Designing a Minibinder for UreE

The target was the urease accessory protein UreE from Myroides, possibly a single domain of it.

Target sequence: MIITKALRNDITALDNSEVDVLSIEWFQTQKRIQRLRTASGREVAIKFMDKGQELRHGDVLVDDETGMVVVRVLPCDSIVVQFDDLLNLGLVAYEVGNKHLALFVKENKLLMPFERPIYLWLQQQGYAPSVQSEVLLHKLNANVDPSHNKRFSFQMSKTIMSIK

Starting binder: QDFREVLRYLWRRYMDDDEEYDEEDDDENYYRLRHRLRRRLSSSRDPRERRRLREHLERLEELWLRHQQQ

Here is the predicted structure of the unmutated complex.
Amino acid sequence: MIITKALRNDITALDNSEVDVLSIEWFQTQKRIQRLRTASGREVAIKFMDKGQELRHGDVLVDDETGMVVVRVLPCDSIVVQFDDLLNLGLVAYEVGNKHLALFVKENKLLMPFERPIYLWLQQQGYAPSVQSEVLLHKLNANVDPSHNKRFSFQMSKTIMSIK
Amino acid sequence: QDFREVLRYLWRRYMDDDEEYDEEDDDENYYRLRHRLRRRLSSSRDPRERRRLREHLERLEELWLRHQQQ
Repeated sequence: MIITKALRNDITALDNSEVDVLSIEWFQTQKRIQRLRTASGREVAIKFMDKGQELRHGDVLVDDETGMVVVRVLPCDSIVVQFDDLLNLGLVAYEVGNKHLALFVKENKLLMPFERPIYLWLQQQGYAPSVQSEVLLHKLNANVDPSHNKRFSFQMSKTIMSIK
Repeated sequence: QDFREVLRYLWRRYMDDDEEYDEEDDDENYYRLRHRLRRRLSSSRDPRERRRLREHLERLEELWLRHQQQ
């Protein structure tokens, strides 16, 4: 089947055992054209044509007489760094961003897919990183093509510049 | 050594024929290949295979991080 957009987002649908789950990795969420397979074996062709479209955790892709298909983003081993002030969070995000690595934000934490050299570097800098199984959802896209994540990149720039 | 050359070599060696290499997305190719190698390493009981997989993973990760910093 061909999917050109999600019908809606409903994270609670993943609690229903009768739902057919489309499991994806965090790095597959922004891929606009891909072929995937649900837990029940249904083939799904993603064909997102609008800029900024992505698969999100809890997206309902199908809801009809054939059943319901819901997206699940799989957890992965992730580096987690917790901060008690915004400046240190910003400094680490800047340093990791300069390495062109994927970064995610959750509350006062930065998360990134586990890379042993990055974990060791953070430890050496004194940031006390941990490794946790995490669902990586809120990616920081500040240096990505504005057409894909224009809204988020714009908001980050204004927030940083207006802090006085 | 060129990151993309190593990425393509290991892709041909470890990925299934129906897995499509995306010429325009180095990040995704890296993450898919790394995931495959880590899975094979975790399930392998052959010491020679485990050593080879570990060596390939370490090289791929090193080249990736270097490539990202350019």

All structures and binding effects here are computed predictions, not measurements.

Candidate 1. E28Y was predicted to improve binding to the target. In binder helix 2, E28 had rested against target F27 and K31, forming a salt bridge with the lysine. Tyrosine gave up the bridge but kept both neighbors, and the binder shifted, bringing its H35 against target E25 and F27. A ring probably suits the aromatic F27 and the hydrocarbon stem of K31. The mutation was kept.

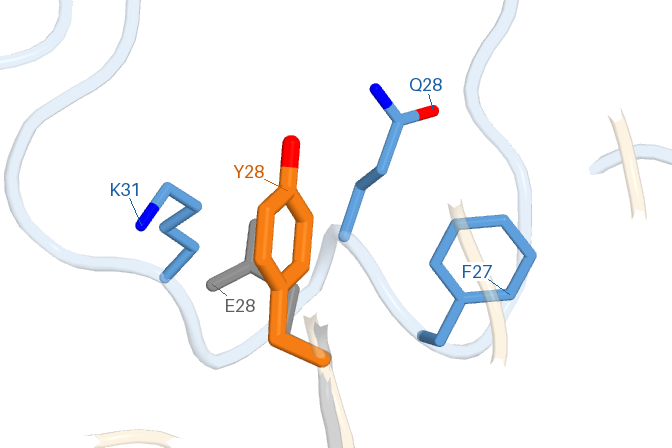
E28Y near target F27, Q28 and K31, with the old binder laid onto the new pose, the old side chain gray, the new one orange and target residues blue. Only one of the repeated predictions is pictured each time, with dashes for its possible hydrogen bonds; only those that persist from model to model count as bonds in the text.

Candidate 2. Y30M/Q69G was predicted to associate far less readily than the best design so far. Y30, in helix 2, had hydrogen-bonded to target E115, a bond methionine cannot replace. Q69, ending helix 3, had only grazed target S153, F154, M156 and S157, but glycine can loosen a helix. No reliable bound structure emerged, so the cause stayed uncertain. Both mutations were dropped.

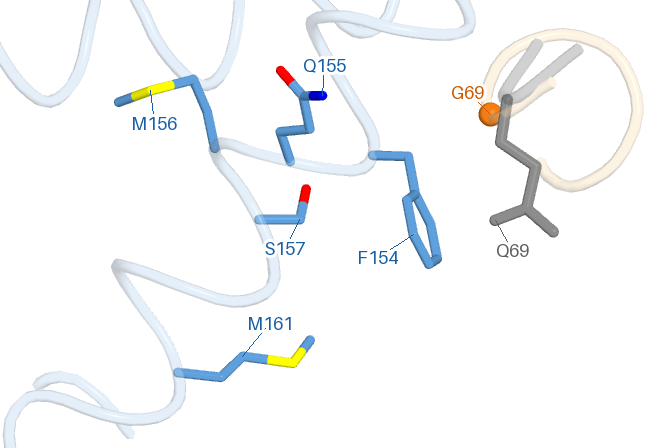
Q69G, with target F154, Q155, M156, S157 and M161.

Candidate 3. With Y28D/E62Q in place, predicted binding was far weaker, and the pair was discarded. Aspartate restored the salt bridge to target K31 but lost target F27, as did binder H35 when the binder moved. Position 62, in helix 3, went from no lasting contact to brushing target P117. Covering F27 seemed to matter more than pairing charges, although E62Q may have contributed.

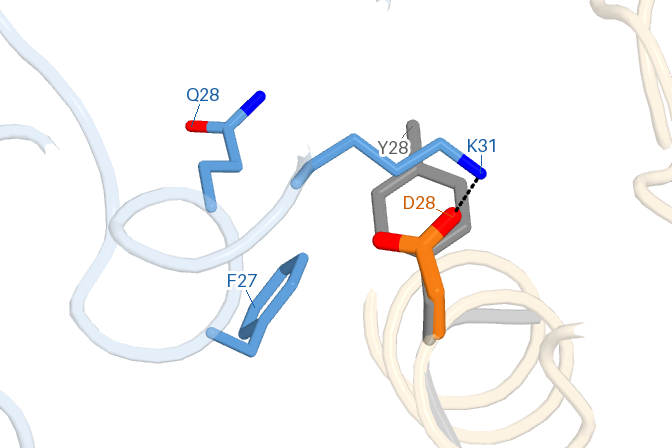
Y28D, with target F27, Q28 and K31.

Candidate 4. E62D/L65R versus the best design so far: the prediction favored the existing design, which stayed. In helix 3, L65 had lain against target P117 and I118, whereas arginine found no stable partner, nor did either acid at 62. The binder shifted, losing its R34 salt bridge to target E115 and its Q68 hydrogen bond to the target H100 backbone. A charge was probably ill suited to this nonpolar patch.

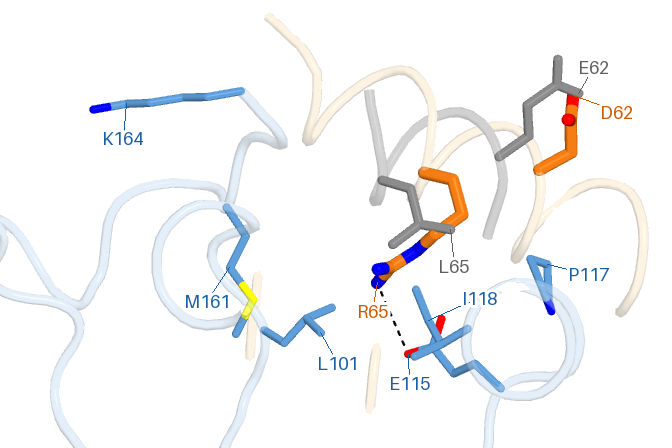
L65R and E62D, with target L101, E115, P117 and I118.

Candidate 5. For W64H, the modeled interface bound better, and the mutation was carried forward. In helix 3, tryptophan had skimmed target L101 and E115; histidine skimmed only E115. As the binder repositioned, its R38 paired with target D77 and its E61 settled against target E115 and P117. Binder R34 lost its bridge to E115, and binder L65 left target I118. The smaller ring may have allowed a better seating, but its own contacts explained little.

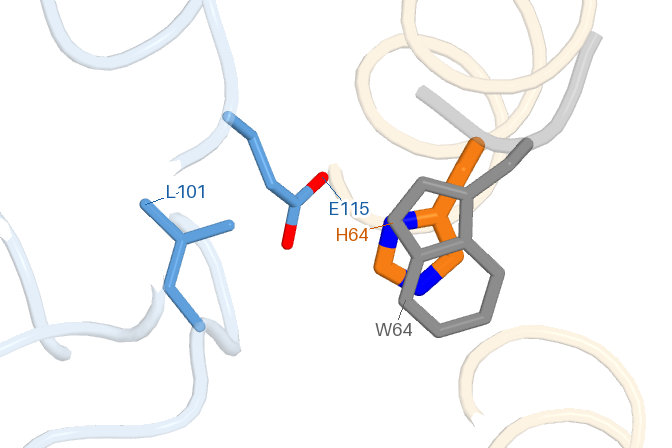
W64H, with target L101 and E115.

Candidate 6. D27E/L65F was predicted to associate more readily and became the best design so far. Position 27, in helix 2, made no lasting contact either way. L65 had by now rested only on target P117, while phenylalanine spanned target L101, P117, I118 and W121. Binder Q69 also gained a hydrogen bond to target K99. Fuller coverage of the hydrophobic patch was the likely reason, though L65F was not tested alone.

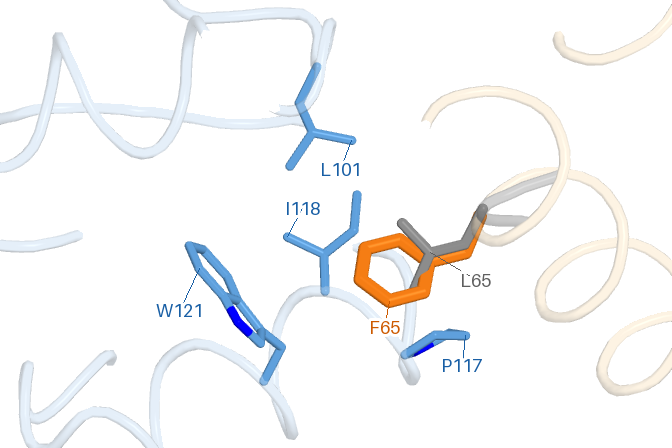
L65F near target L101, P117, I118 and W121, with the old binder laid onto the new pose.

Candidate 7. With R38Q/F65Y, predicted binding was about the same, and neither was kept. Glutamine at 38, in helix 2, gave up the salt bridge to target D77. Tyrosine at 65 stayed on target L101, P117 and I118, left W121, and hydrogen-bonded to target K99. Binder R34 came off target E115. Gains and losses may have canceled.

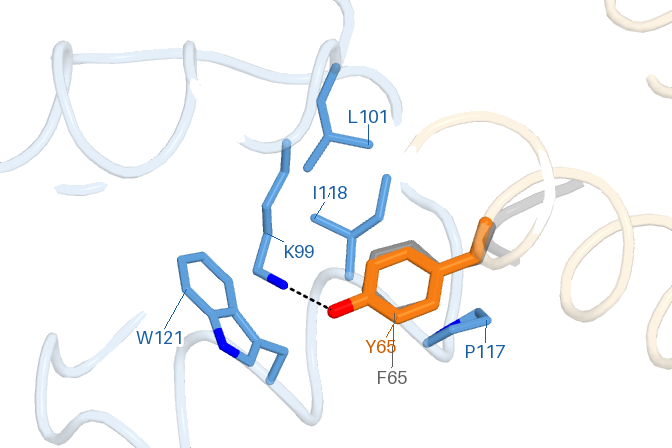
F65Y, with target K99, L101, P117, I118 and W121.

Candidate 8. Q1M versus the best design so far was a predicted tie, so Q1 remained. Neither side chain at the binder's N-terminus held on to the target, and the added hydrophobicity apparently had nothing to cover.

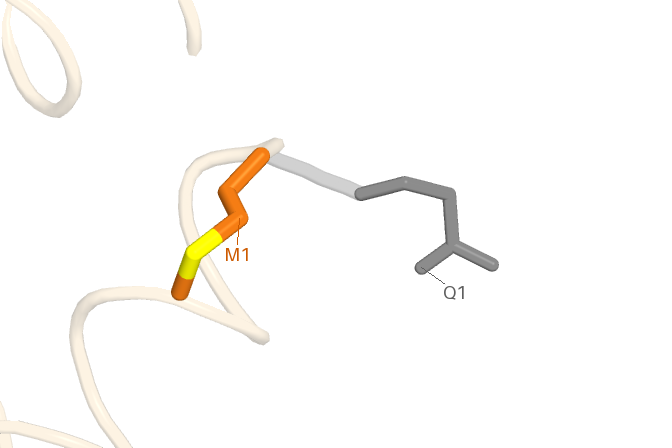
Q1M, with the old binder laid onto the new pose and no target residue close enough to draw.

Candidate 9. For Y28H/Q68H, the modeled interface bound no differently, and the pair was set aside. H28 kept target F27 and K31, adding contact with target Q28 and a hydrogen bond to the F27 backbone. In helix 3, H68 exchanged glutamine's bond to the target H100 backbone for one to the K99 backbone, and leaned on target K99, H100 and L101. Binder Q69 lost its bond to K99. More contacts did not mean stronger predicted binding.

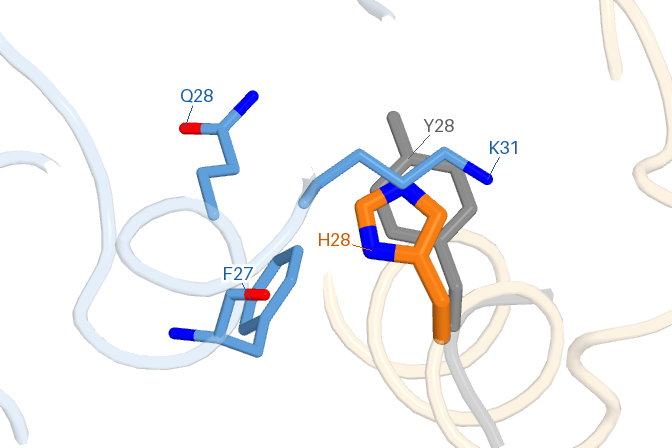
Y28H, with target F27, Q28 and K31.

Candidate 10. D22A/E61Q was predicted to associate less readily and was dropped. Alanine removed the salt bridge from binder loop residue D22 to target K31. Glutamine at 61, in helix 3, stayed against target E115 and P117 but lost the hydrogen bond to the target R116 backbone. Binder R34 also left E115. Either lost polar interaction could have been responsible.

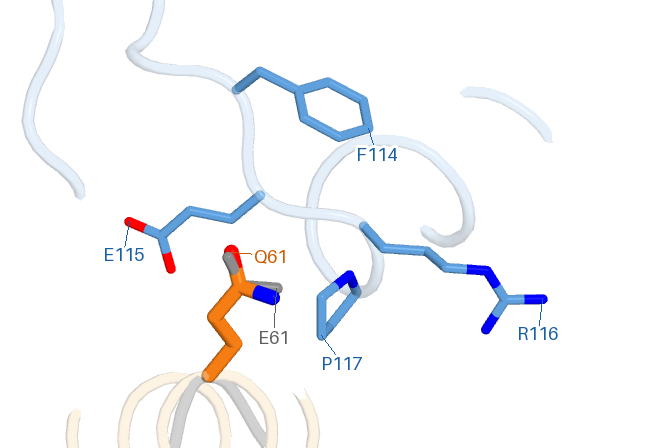
E61Q, with target F114, E115, R116 and P117.

Candidate 11. With Q1K, predicted binding was essentially unchanged, and the mutation was not adopted. Like glutamine and methionine, lysine found no steady partner from the binder's N-terminus.

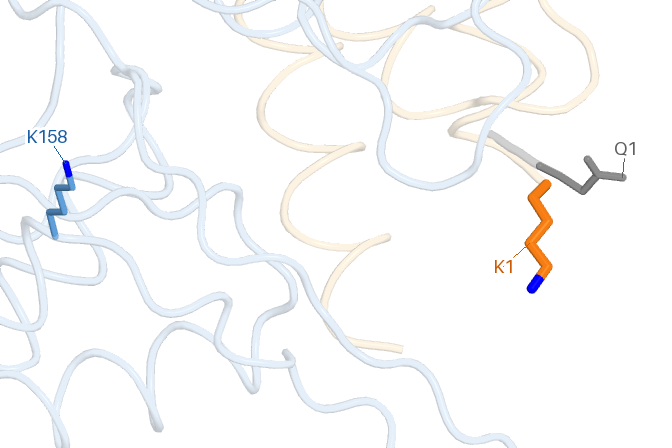
Q1K, with target K158.

Candidate 12. R32A versus the best design so far was a predicted draw, and R32 stayed. In helix 2, arginine had lain against target F27, which alanine hardly reached. Meanwhile, binder E27 gained a salt bridge to target K139, and binder Y31 settled against target P113 and E115. The arginine contact was perhaps minor, or offset by these gains.

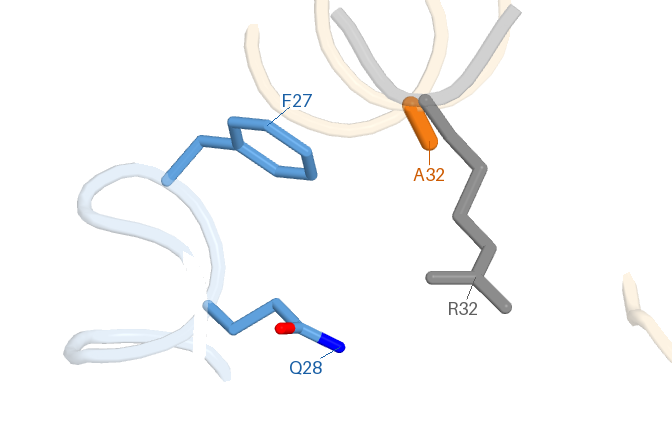
R32A, with target F27 and Q28.

Candidate 13. For E61R, the modeled interface bound far worse, and the mutation was rejected. Arginine kept target P117 but lost the contact with target E115 and the bond to the R116 backbone. Binder Y31 lost a hydrogen bond to E115, and binder F65 left target L101. New contacts, from binder Y31 to target P113 and binder R34 to E115, did not compensate. A long, positive side chain probably fitted poorly here, even with an acidic neighbor on the target.

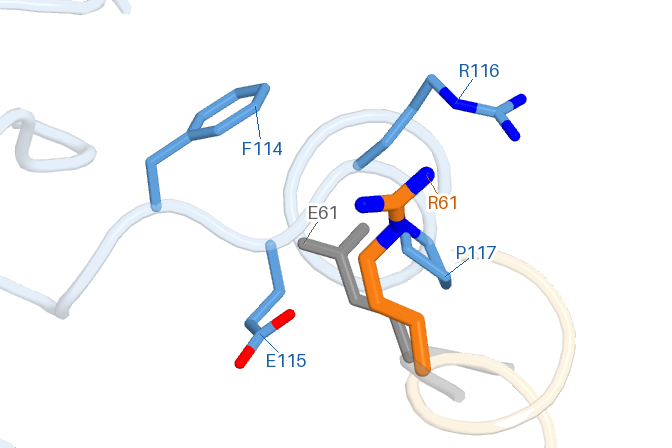
E61R, with target F114, E115, R116 and P117.

Candidate 14. E62D was predicted to associate as readily as the best design so far and was not kept. Both acids merely brushed target P117. This pointed to L65R as the likely cause of candidate 4's decline, although the surrounding design had since changed.

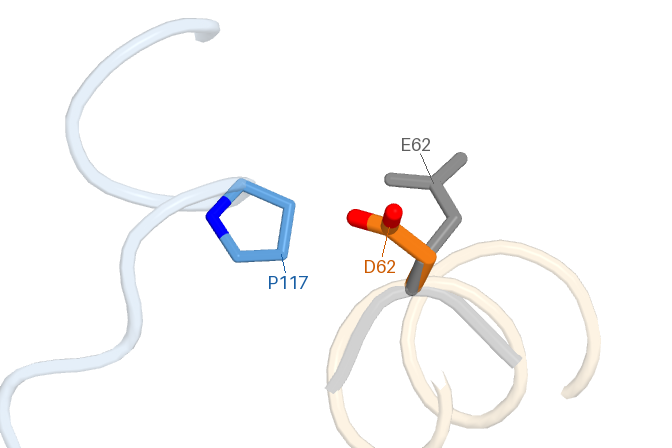
E62D, with target P117.

Candidate 15. With Y30H/R34L/Q68K, predicted binding was stronger, and all three were carried forward. H30 preserved tyrosine's hydrogen bond and close contact with target E115. L34, also in helix 2, stayed against E115 but lost arginine's bond to the target F114 backbone. Binder R38 took up that bond, leaving target D77. K68 retained the bond to the target H100 backbone and added contact with H100 and L101, plausibly through its long hydrocarbon stem.

Elsewhere, binder Y31 lost its bond to E115, binder F65 left L101, and binder E61 sat near the like-charged E115. No single mutation could be credited.

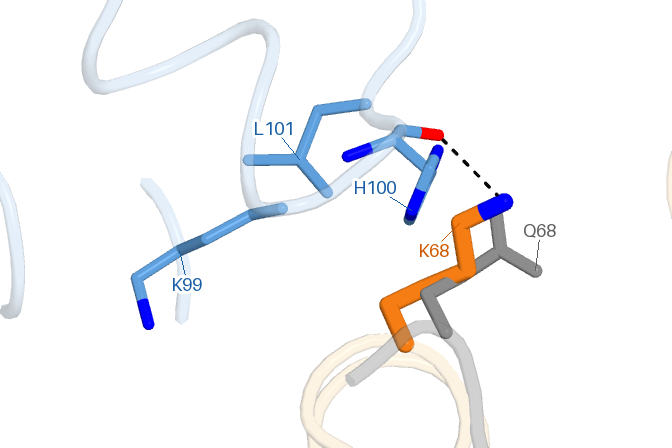
Q68K, with target K99, H100 and L101.

Candidate 16. H35V/R36Q/E62D versus the best design so far came out even in the prediction, and none was retained. In helix 2, valine still lay against target E25 and F27 but lacked histidine's hydrogen bond to E25. Position 36 had no lasting contact either way, and 62 still only grazed target P117. Binder E61 lost its bond to the target R116 backbone. Neither hydrogen bond appeared essential.

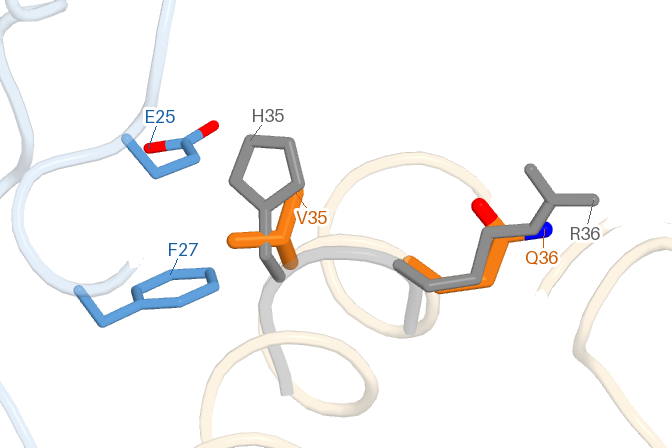
H35V and R36Q, with target E25 and F27.

Candidate 17. For E61M, the modeled interface bound about equally well, so E61 remained. Methionine kept contact with target E115 and P117, shedding both the bond to the R116 backbone and the like-charge pairing with E115, which may have balanced out. An acid was apparently not required here. That cast suspicion on D22A in candidate 10, though the backgrounds and substitutions differed.

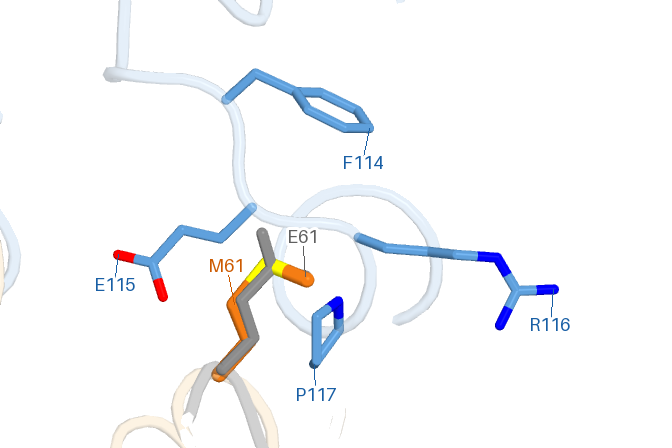
E61M, with target F114, E115, R116 and P117.

Candidate 18. E20K was predicted to associate just as readily and was not adopted. Neither side chain at this binder loop position engaged the target steadily, which probably explains why reversing the charge mattered little.

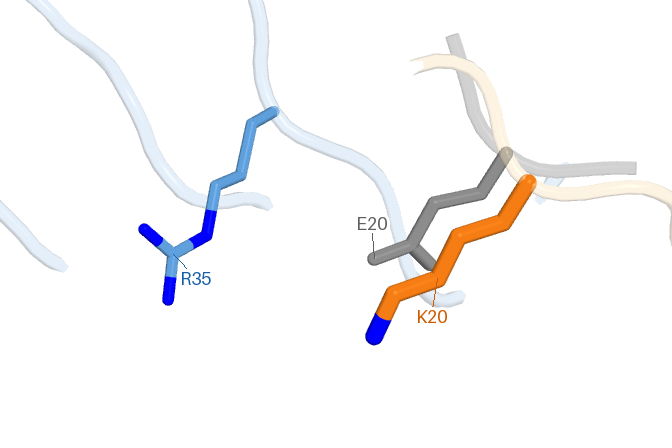
E20K, with target R35.

The best design overall was candidate 15, carrying D27E/E28Y/Y30H/R34L/W64H/L65F/Q68K. It had a confidently modeled interface and was predicted to bind far better than the starting design.

Final binder: QDFREVLRYLWRRYMDDDEEYDEEDDEYNHYRLLHRLRRRLSSSRDPRERRRLREHLERLEELHFRHKQQ

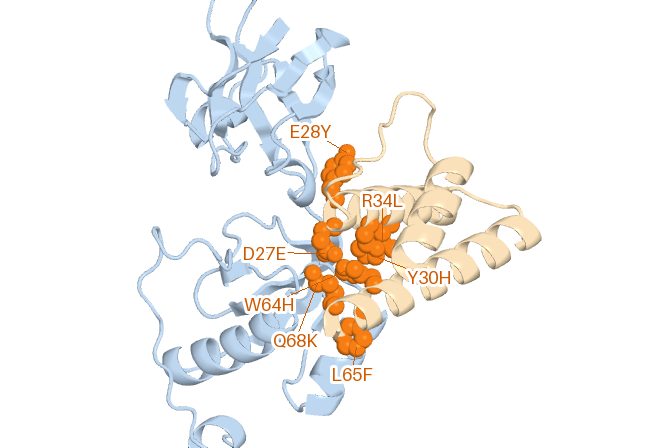
The final complex, with the target pale blue, the binder pale orange and side chains that differ from the start as orange spheres.

The predictions favor covering two nonpolar areas of the target. At target F27 and neighboring W26, they favor a ring at binder position 28, supported by binder Y31, R32 and H35, though 32 and 35 tolerated smaller residues. At target P117, I118 and W121, they favor an aromatic residue at binder 65.

Around target E115, the favored design offers hydrogen-bonding histidines at binder 30 and 64, leucine at 34, and glutamate or methionine at 61. Binder K68 and R38 bond to the target backbone at H100 and F114, respectively, and the salt bridge from binder D22 to target K31 seems worth preserving.

The predictions argue against arginine at binder 61 and, less directly, against arginine at 65, a short acid at 28, and Y30M combined with Q69G. The changes tried at binder 1 and 20, and E62D alone, made no appreciable predicted difference.